User: The target is prefoldin subunit alpha, from Archaea.

Target sequence: MTKDEELAKYLSIIEQYKEQLNNLEMQSQYIQSAVLDYNKAKITLENLKNTEKDKEILLPIGGSTFVNATLKNPSNVLFDIGAGVIAEKKTEEAIIKIDKKIEELQKTQERVLAVMQNIQNSSAEVSAKAQKLLAESENE

Starting binder: SKKSKEDDTIEDLEEENEENKEQMKEILKEIAKIYGIEVVDEELLNKLVNSPEAFKEFLEKLAIRRKTGGSEVSPEEVLKVEVQ

Modelled complex:
Amino acid sequence: MTKDEELAKYLSIIEQYKEQLNNLEMQSQYIQSAVLDYNKAKITLENLKNTEKDKEILLPIGGSTFVNATLKNPSNVLFDIGAGVIAEKKTEEAIIKIDKKIEELQKTQERVLAVMQNIQNSSAEVSAKAQKLLAESENE
Amino acid sequence: SKKSKEDDTIEDLEEENEENKEQMKEILKEIAKIYGIEVVDEELLNKLVNSPEAFKEFLEKLAIRRKTGGSEVSPEEVLKVEVQ
Repeated sequence: MTKDEELAKYLSIIEQYKEQLNNLEMQSQYIQSAVLDYNKAKITLENLKNTEKDKEILLPIGGSTFVNATLKNPSNVLFDIGAGVIAEKKTEEAIIKIDKKIEELQKTQERVLAVMQNIQNSSAEVSAKAQKLLAESENE
Repeated sequence: SKKSKEDDTIEDLEEENEENKEQMKEILKEIAKIYGIEVVDEELLNKLVNSPEAFKEFLEKLAIRRKTGGSEVSPEEVLKVEVQ
């Protein structure tokens, strides 16, 4: 392999690492957003435990628009259990399930960050090899 | 090309790069599974880890599914409408 071919391979690998880091960053941001959404849902469910039956509430429907509604039963909620199936759950049971989803997302986030760190370390190593090869080529 | 110490180093880096892609696929499967997507096509996984644009679109679809719970129920279908 010529020095020009070797350098081209190092630069290609560095570019692939950049793409991988970008993808992992998007995964990290998605996971963080999902954890925030589940935490907001959990806070709402905790407040429902202290809410009277038939309380009047405002439902946001987007576009700065709200619909008046009556909260018939704060003890039960509808919860997506997967595959498009929505099941009625006690509010406390839904909180437990949301905590489990948050825990799973946080474990996945830890793995994302670990893989990102490994790639960042490899990228620094390959960049150093490419710089050394360039310096050798300029002295010839 | 002749096999050399530099060829072995590049081979090791290319192997590491493939290992990174496999880890990225496994992480994506974990994320999808949390939202009820249990099987992801290997061809799709390869596309997603190699294309930032495809990956972003996939995450946007997962975000929609997260908000809707995988249900295609519209706000009008969820809300009770009282006729006076």

Every structure and outcome here is predicted, and none is measured. What does L13F+S71W do to the binder?

Expert: L13F+S71W ties with the start, which remains the template. Binder Phe13 keeps leucine's contacts with target Tyr10, Ile13 and Val126 and also reaches Tyr17, Glu125 and Lys129. Trp71, in a binder loop, only grazes the target.

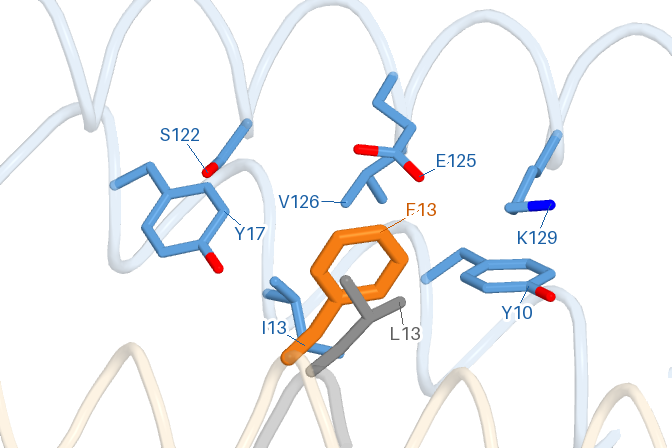
L13F is shown with the old side chain gray, the new one orange, and target residues including Tyr10, Ile13 and Val126 blue. Dashes in these pictures mark polar contacts in a single prediction; the text follows the consensus of the predictions, so the two can differ.

User: What about I27W+A63I?

Expert: I27W+A63I is inferior by the score. In the binder's first helix, Ile27 rests against target Arg111 and Val112. Tryptophan adds Leu24, Thr108 and Val115, but binder Gln23 loses Val115, which may reflect crowding. Binder position 63 meets target Tyr30 either way.

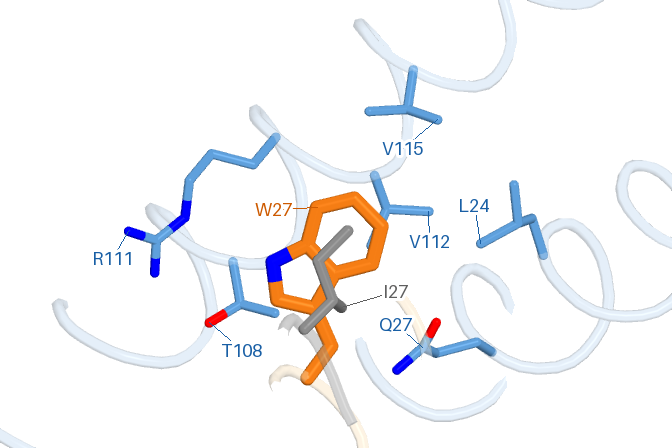
I27W is shown with target Leu24, Arg111, Val112 and Val115.

User: And D7M+V49K?

Expert: By the score, D7M+V49K is inferior. Binder loop residue 7 leaves target Met1 for Ser122, Glu125 and Lys129, while position 49, in the second helix, loses a faint touch on target Asn23. Binder Leu62 also loses its backbone hydrogen bond to target Tyr30.

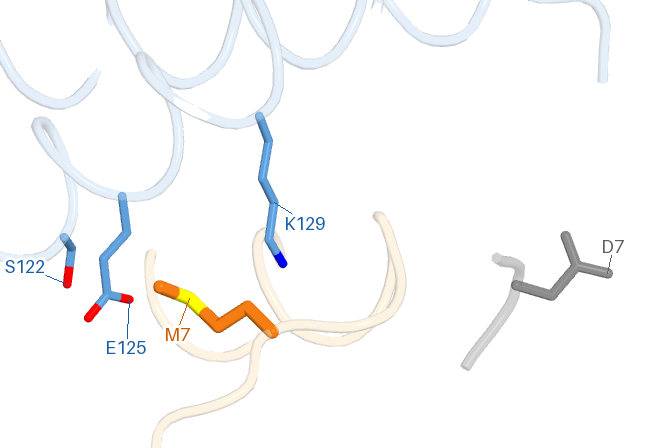
D7M is shown near target Ser122, Glu125 and Lys129, with the old binder overlaid on the new pose.

User: How does G69L+G70N fare?

Expert: It scores about the same as the template. Both loop glycines only brush target Asp80, whereas Leu69 lies against it and Asn70 hydrogen-bonds to target Asp37. Binder Tyr35 loses target Tyr38, possibly offsetting those gains.

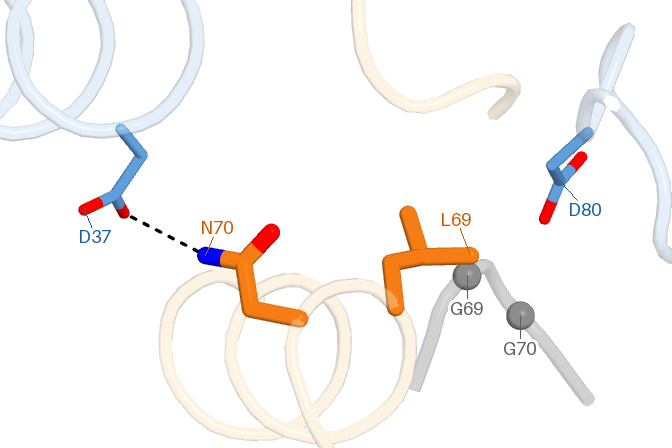
G69L+G70N is shown with target Asp37 and Asp80, the old binder overlaid on the new pose.

User: D7I+I31V?

Expert: This variant is level with the template. Binder Ile7 trades target Met1 for Ser122 and Lys129. In the first helix, the shorter Val31 keeps target Ile31 but gives up Gln27 and Tyr30.

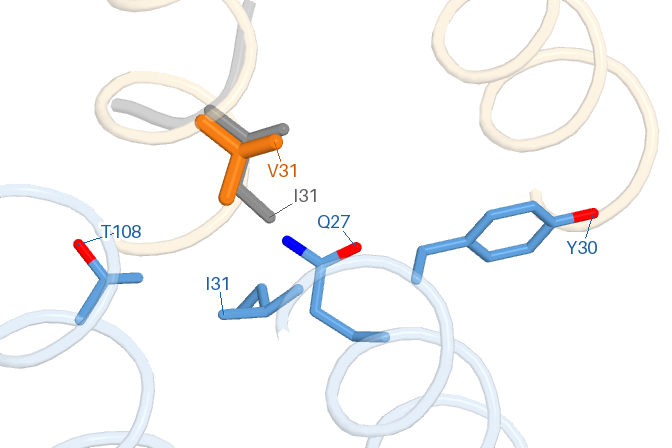
I31V is shown with target Gln27, Tyr30 and Ile31.

User: What happens with E6D+N50S?

Expert: The score hardly moves. Binder loop residue 6 stays negative beside target Glu6, so any repulsion presumably persists. Binder Ser50 makes only glancing contact with target Glu19 and Asn23, where asparagine has no steady partner.

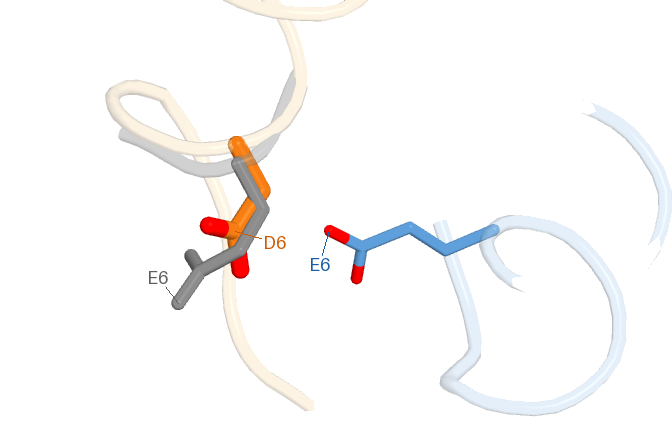
E6D is shown beside target Glu6.

User: And P52N+A63E?

Expert: P52N+A63E ties with the template. In the binder's third helix, Asn52 sits more fully against target Met26 than proline does, and Glu63 keeps alanine's contact with target Tyr30.

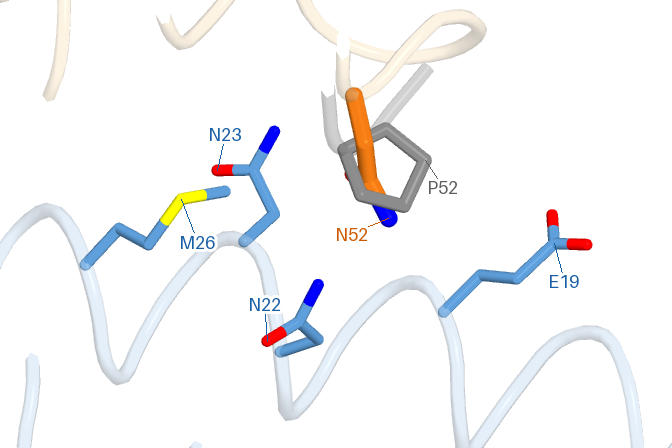
P52N is shown with target Glu19, Asn23 and Met26.

User: How about L13F+Q23I?

Expert: The score is essentially unchanged. Binder Phe13 again extends to target Tyr17, Glu125 and Lys129, this time dropping Tyr10. Binder Ile23 only skims target Val115, which glutamine rests against.

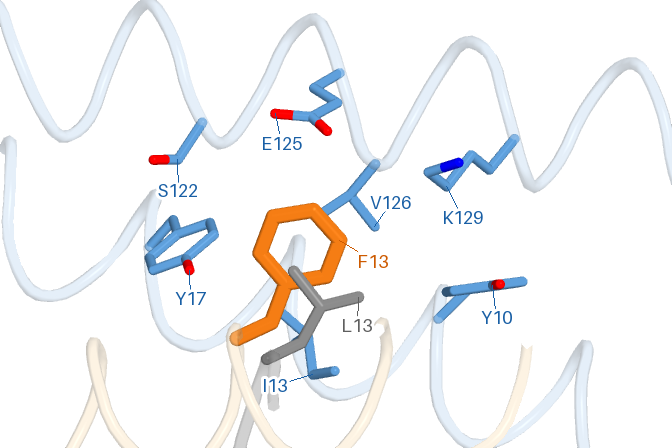
L13F is shown with target Ile13, Tyr17, Val126 and Lys129.

User: M24L+I27W?

Expert: M24L+I27W is far inferior by the score. Binder Leu24 keeps target Asn23 and Leu24 but loses methionine's contact with Gln20, and Trp27 again takes over target Val115 from binder Gln23. A branched residue beside a bulky ring may fit poorly between these target helices, though neither change is tested alone.

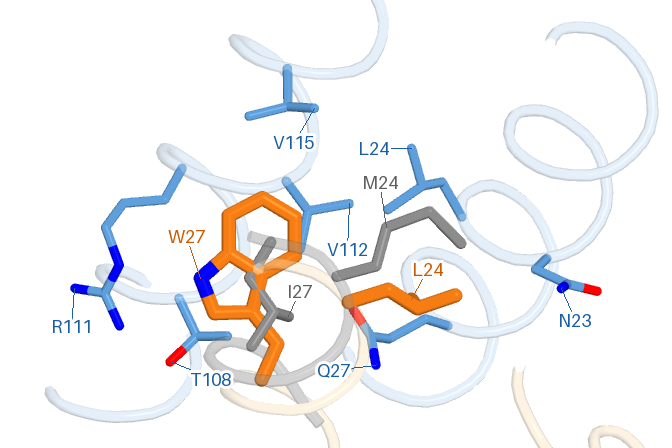
M24L+I27W is shown with target Asn23, Leu24, Val112 and Val115.

User: What does I10V+R66T do?

Expert: It comes out about even. Binder Val10 retains target Met1, Lys9 and Tyr10 but not Glu6. Binder Thr66 gives up arginine's salt bridge to target Asp37 and its contact with Ala34, suggesting that neither is essential.

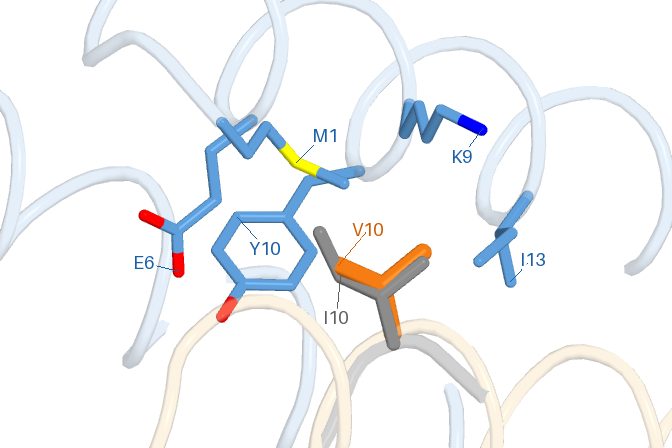
I10V is shown with target Met1, Glu6, Lys9 and Tyr10.

User: And N17I+P52N?

Expert: N17I+P52N is superior by the score and becomes the template. In the binder's first helix, Asn17 hydrogen-bonds to target Gln16 and Gln20. Isoleucine instead nestles against Ile13, Gln16 and Tyr17, with a backbone hydrogen bond to Gln20. Binder Asn52 again settles against target Met26. Since P52N also appears in a tie, nonpolar packing at position 17 is a plausible explanation, but no variant isolates it.

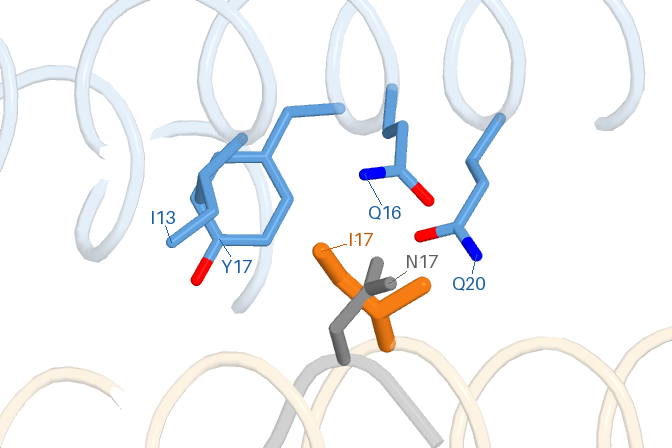
N17I is shown with target Ile13, Gln16, Tyr17 and Gln20.

User: How does D7I+I27V compare?

Expert: It is level with the new template. Binder Ile7 exchanges target Met1 for a backbone hydrogen bond to Lys129. Binder Val27 keeps target Val112 and swaps Arg111 for Gln27, so a smaller aliphatic residue seems tolerated.

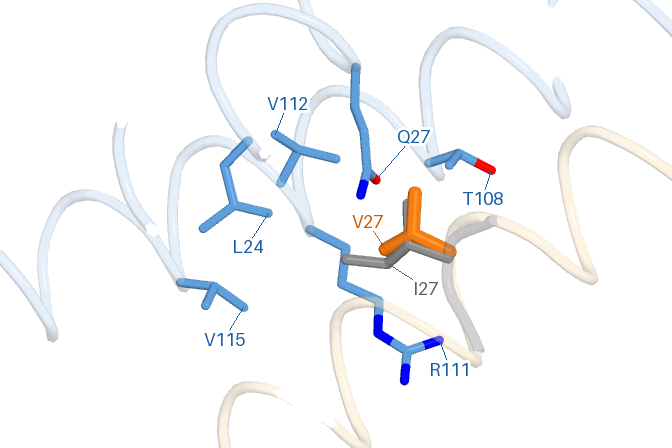
I27V is shown with target Gln27, Arg111 and Val112.

User: D7M+A63I?

Expert: D7M+A63I makes little difference to the score. Binder residue 7 stays on target Met1, and Ile63 firms up alanine's light touch on target Tyr30. This hints that V49K and I27W account for the earlier setbacks involving these changes, although the template differs.

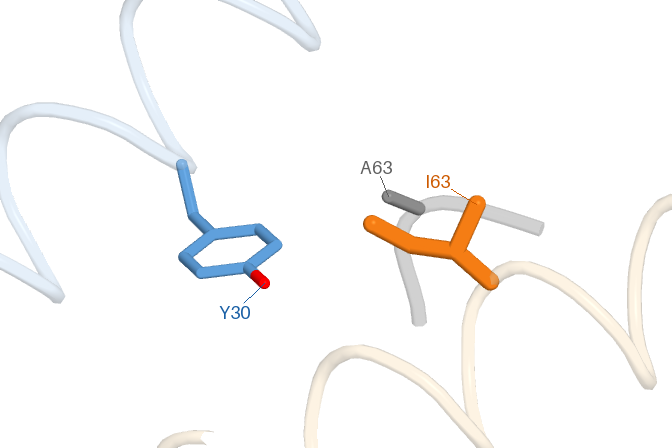
A63I is shown beside target Tyr30.

User: What about D8M+L62F?

Expert: By the score, D8M+L62F is superior, and both changes join the template. Binder loop residue 8, previously without a steady partner, makes a backbone hydrogen bond to target Lys129, and binder Lys5 gains hydrogen bonds to target Asn118 and Ser122. In the third helix, Phe62 stays against target Tyr30 but lacks leucine's backbone hydrogen bond. Loop anchoring, aromatic packing or both could contribute.

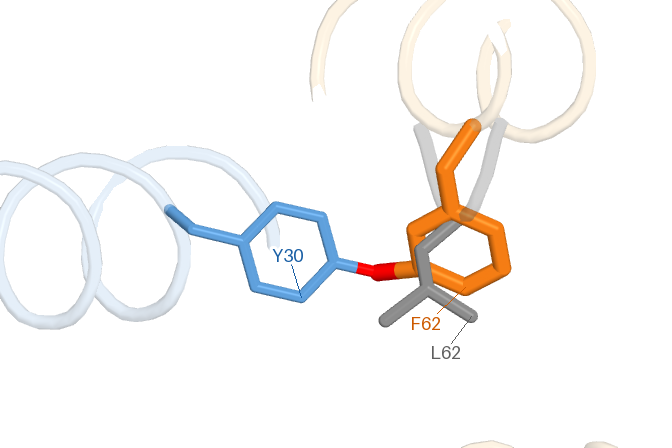
L62F is shown beside target Tyr30.

User: And M8Q+L28R?

Expert: This variant is far inferior by the score, and the binder shifts on the target. Binder Leu28, in the first helix, lies against target Gln27, while arginine hydrogen-bonds to Asn23 and Gln27. Binder Gln8 loses target Lys129, and binder Lys5 loses its hydrogen bonds. The cost may come from the released loop or from fitting a long, charged side chain into the interface.

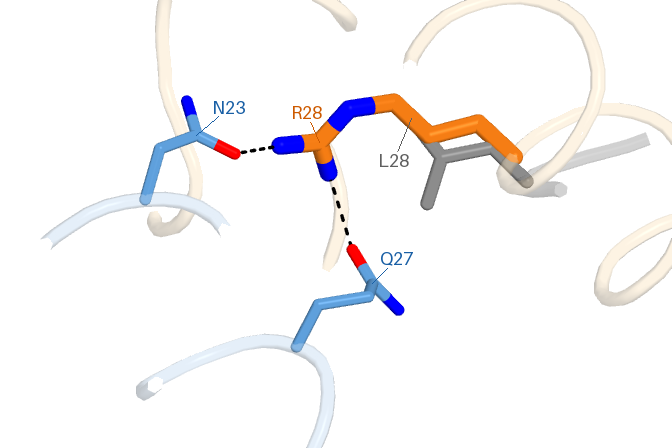
L28R is shown with target Asn23 and Gln27.

User: How does F55A+R65Y fare?

Expert: F55A+R65Y is superior by the score and is carried forward. In the binder's third helix, Phe55 covers target Asn23, Met26 and Gln27, whereas alanine just brushes the first two, and binder Leu59 now reaches Gln27. Binder Tyr65, replacing an arginine with no steady contact, hydrogen-bonds to target Asp80 and the Gly84 backbone. Binder Tyr35 gains hydrogen bonds to target Tyr30 and the Ala83 backbone. Reduced bulk or the new bonds might explain the gain.

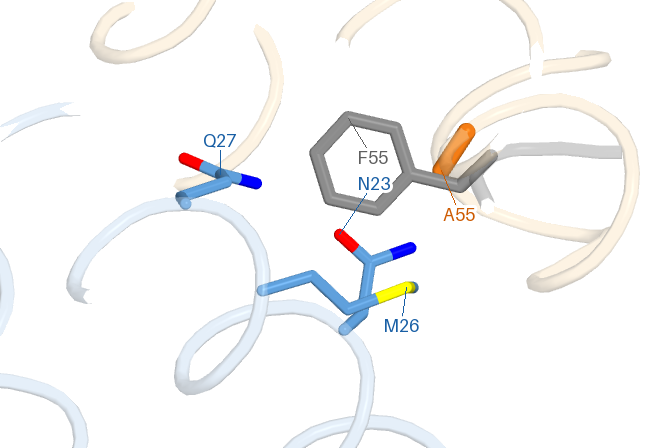
F55A is shown with target Asn23, Met26 and Gln27.

User: What does I31Y+Y35F do?

Expert: It ties, so the template stands. Binder Tyr31 and Phe35 both leave target Tyr30 and reach Leu105, keeping target Ile31 and Tyr38 respectively. Phe35 has no hydroxyl but preserves the backbone bond with target Ala83.

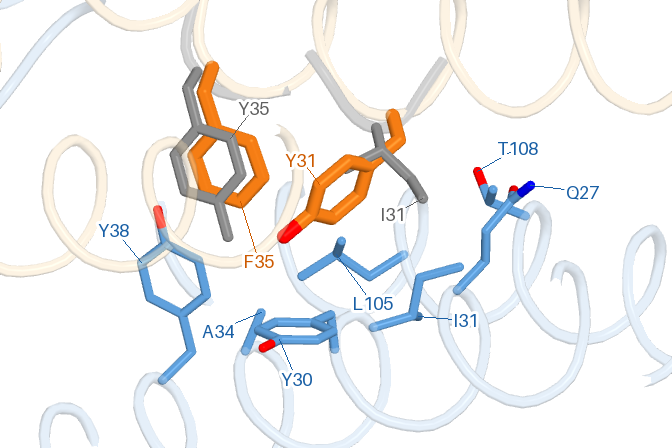
I31Y+Y35F is shown with target Tyr30, Ile31, Tyr38 and Leu105.

User: Which design is best overall?

Expert: The design carrying D8M+N17I+P52N+F55A+L62F+R65Y is far superior to the start by the score, and its interface is predicted with confidence.

Final sequence: SKKSKEDMTIEDLEEEIEENKEQMKEILKEIAKIYGIEVVDEELLNKLVNSNEAAKEFLEKFAIYRKTGGSEVSPEEVLKVEVQ

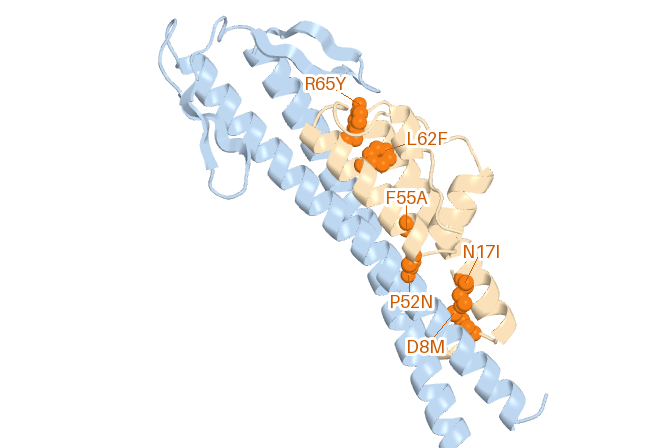
The whole final complex is shown with the target pale blue, the binder pale orange and the side chains that differ from the start as orange spheres.

User: What does this target want from a binder?

Expert: The predictions favor a first helix with a largely nonpolar face along the target's helices: binder Ile10, Leu13, Ile17, Met24, Ile27, Leu28, Ile31, Ile34 and Tyr35. Alongside, binder Glu16, Asn20 and Glu30 make polar contacts with target Ser122, Gln20 and Arg111 respectively, and the loop holding Lys5 and Met8 attaches near target Ser122 and Lys129.

In the binder's third helix, they favor Asn52 and a small residue at 55 near target Met26, nonpolar Leu59 and Phe62 against target Tyr30, and a hydrogen-bonding tyrosine at 65. The changes come in pairs, so individual preferences are inferred.

They disfavor variants with tryptophan at binder position 27, especially with leucine at 24, as well as Arg28 with Gln8 and Lys49 with Met7. Extra contact alone, as with binder Phe13, does not ensure stronger predicted binding.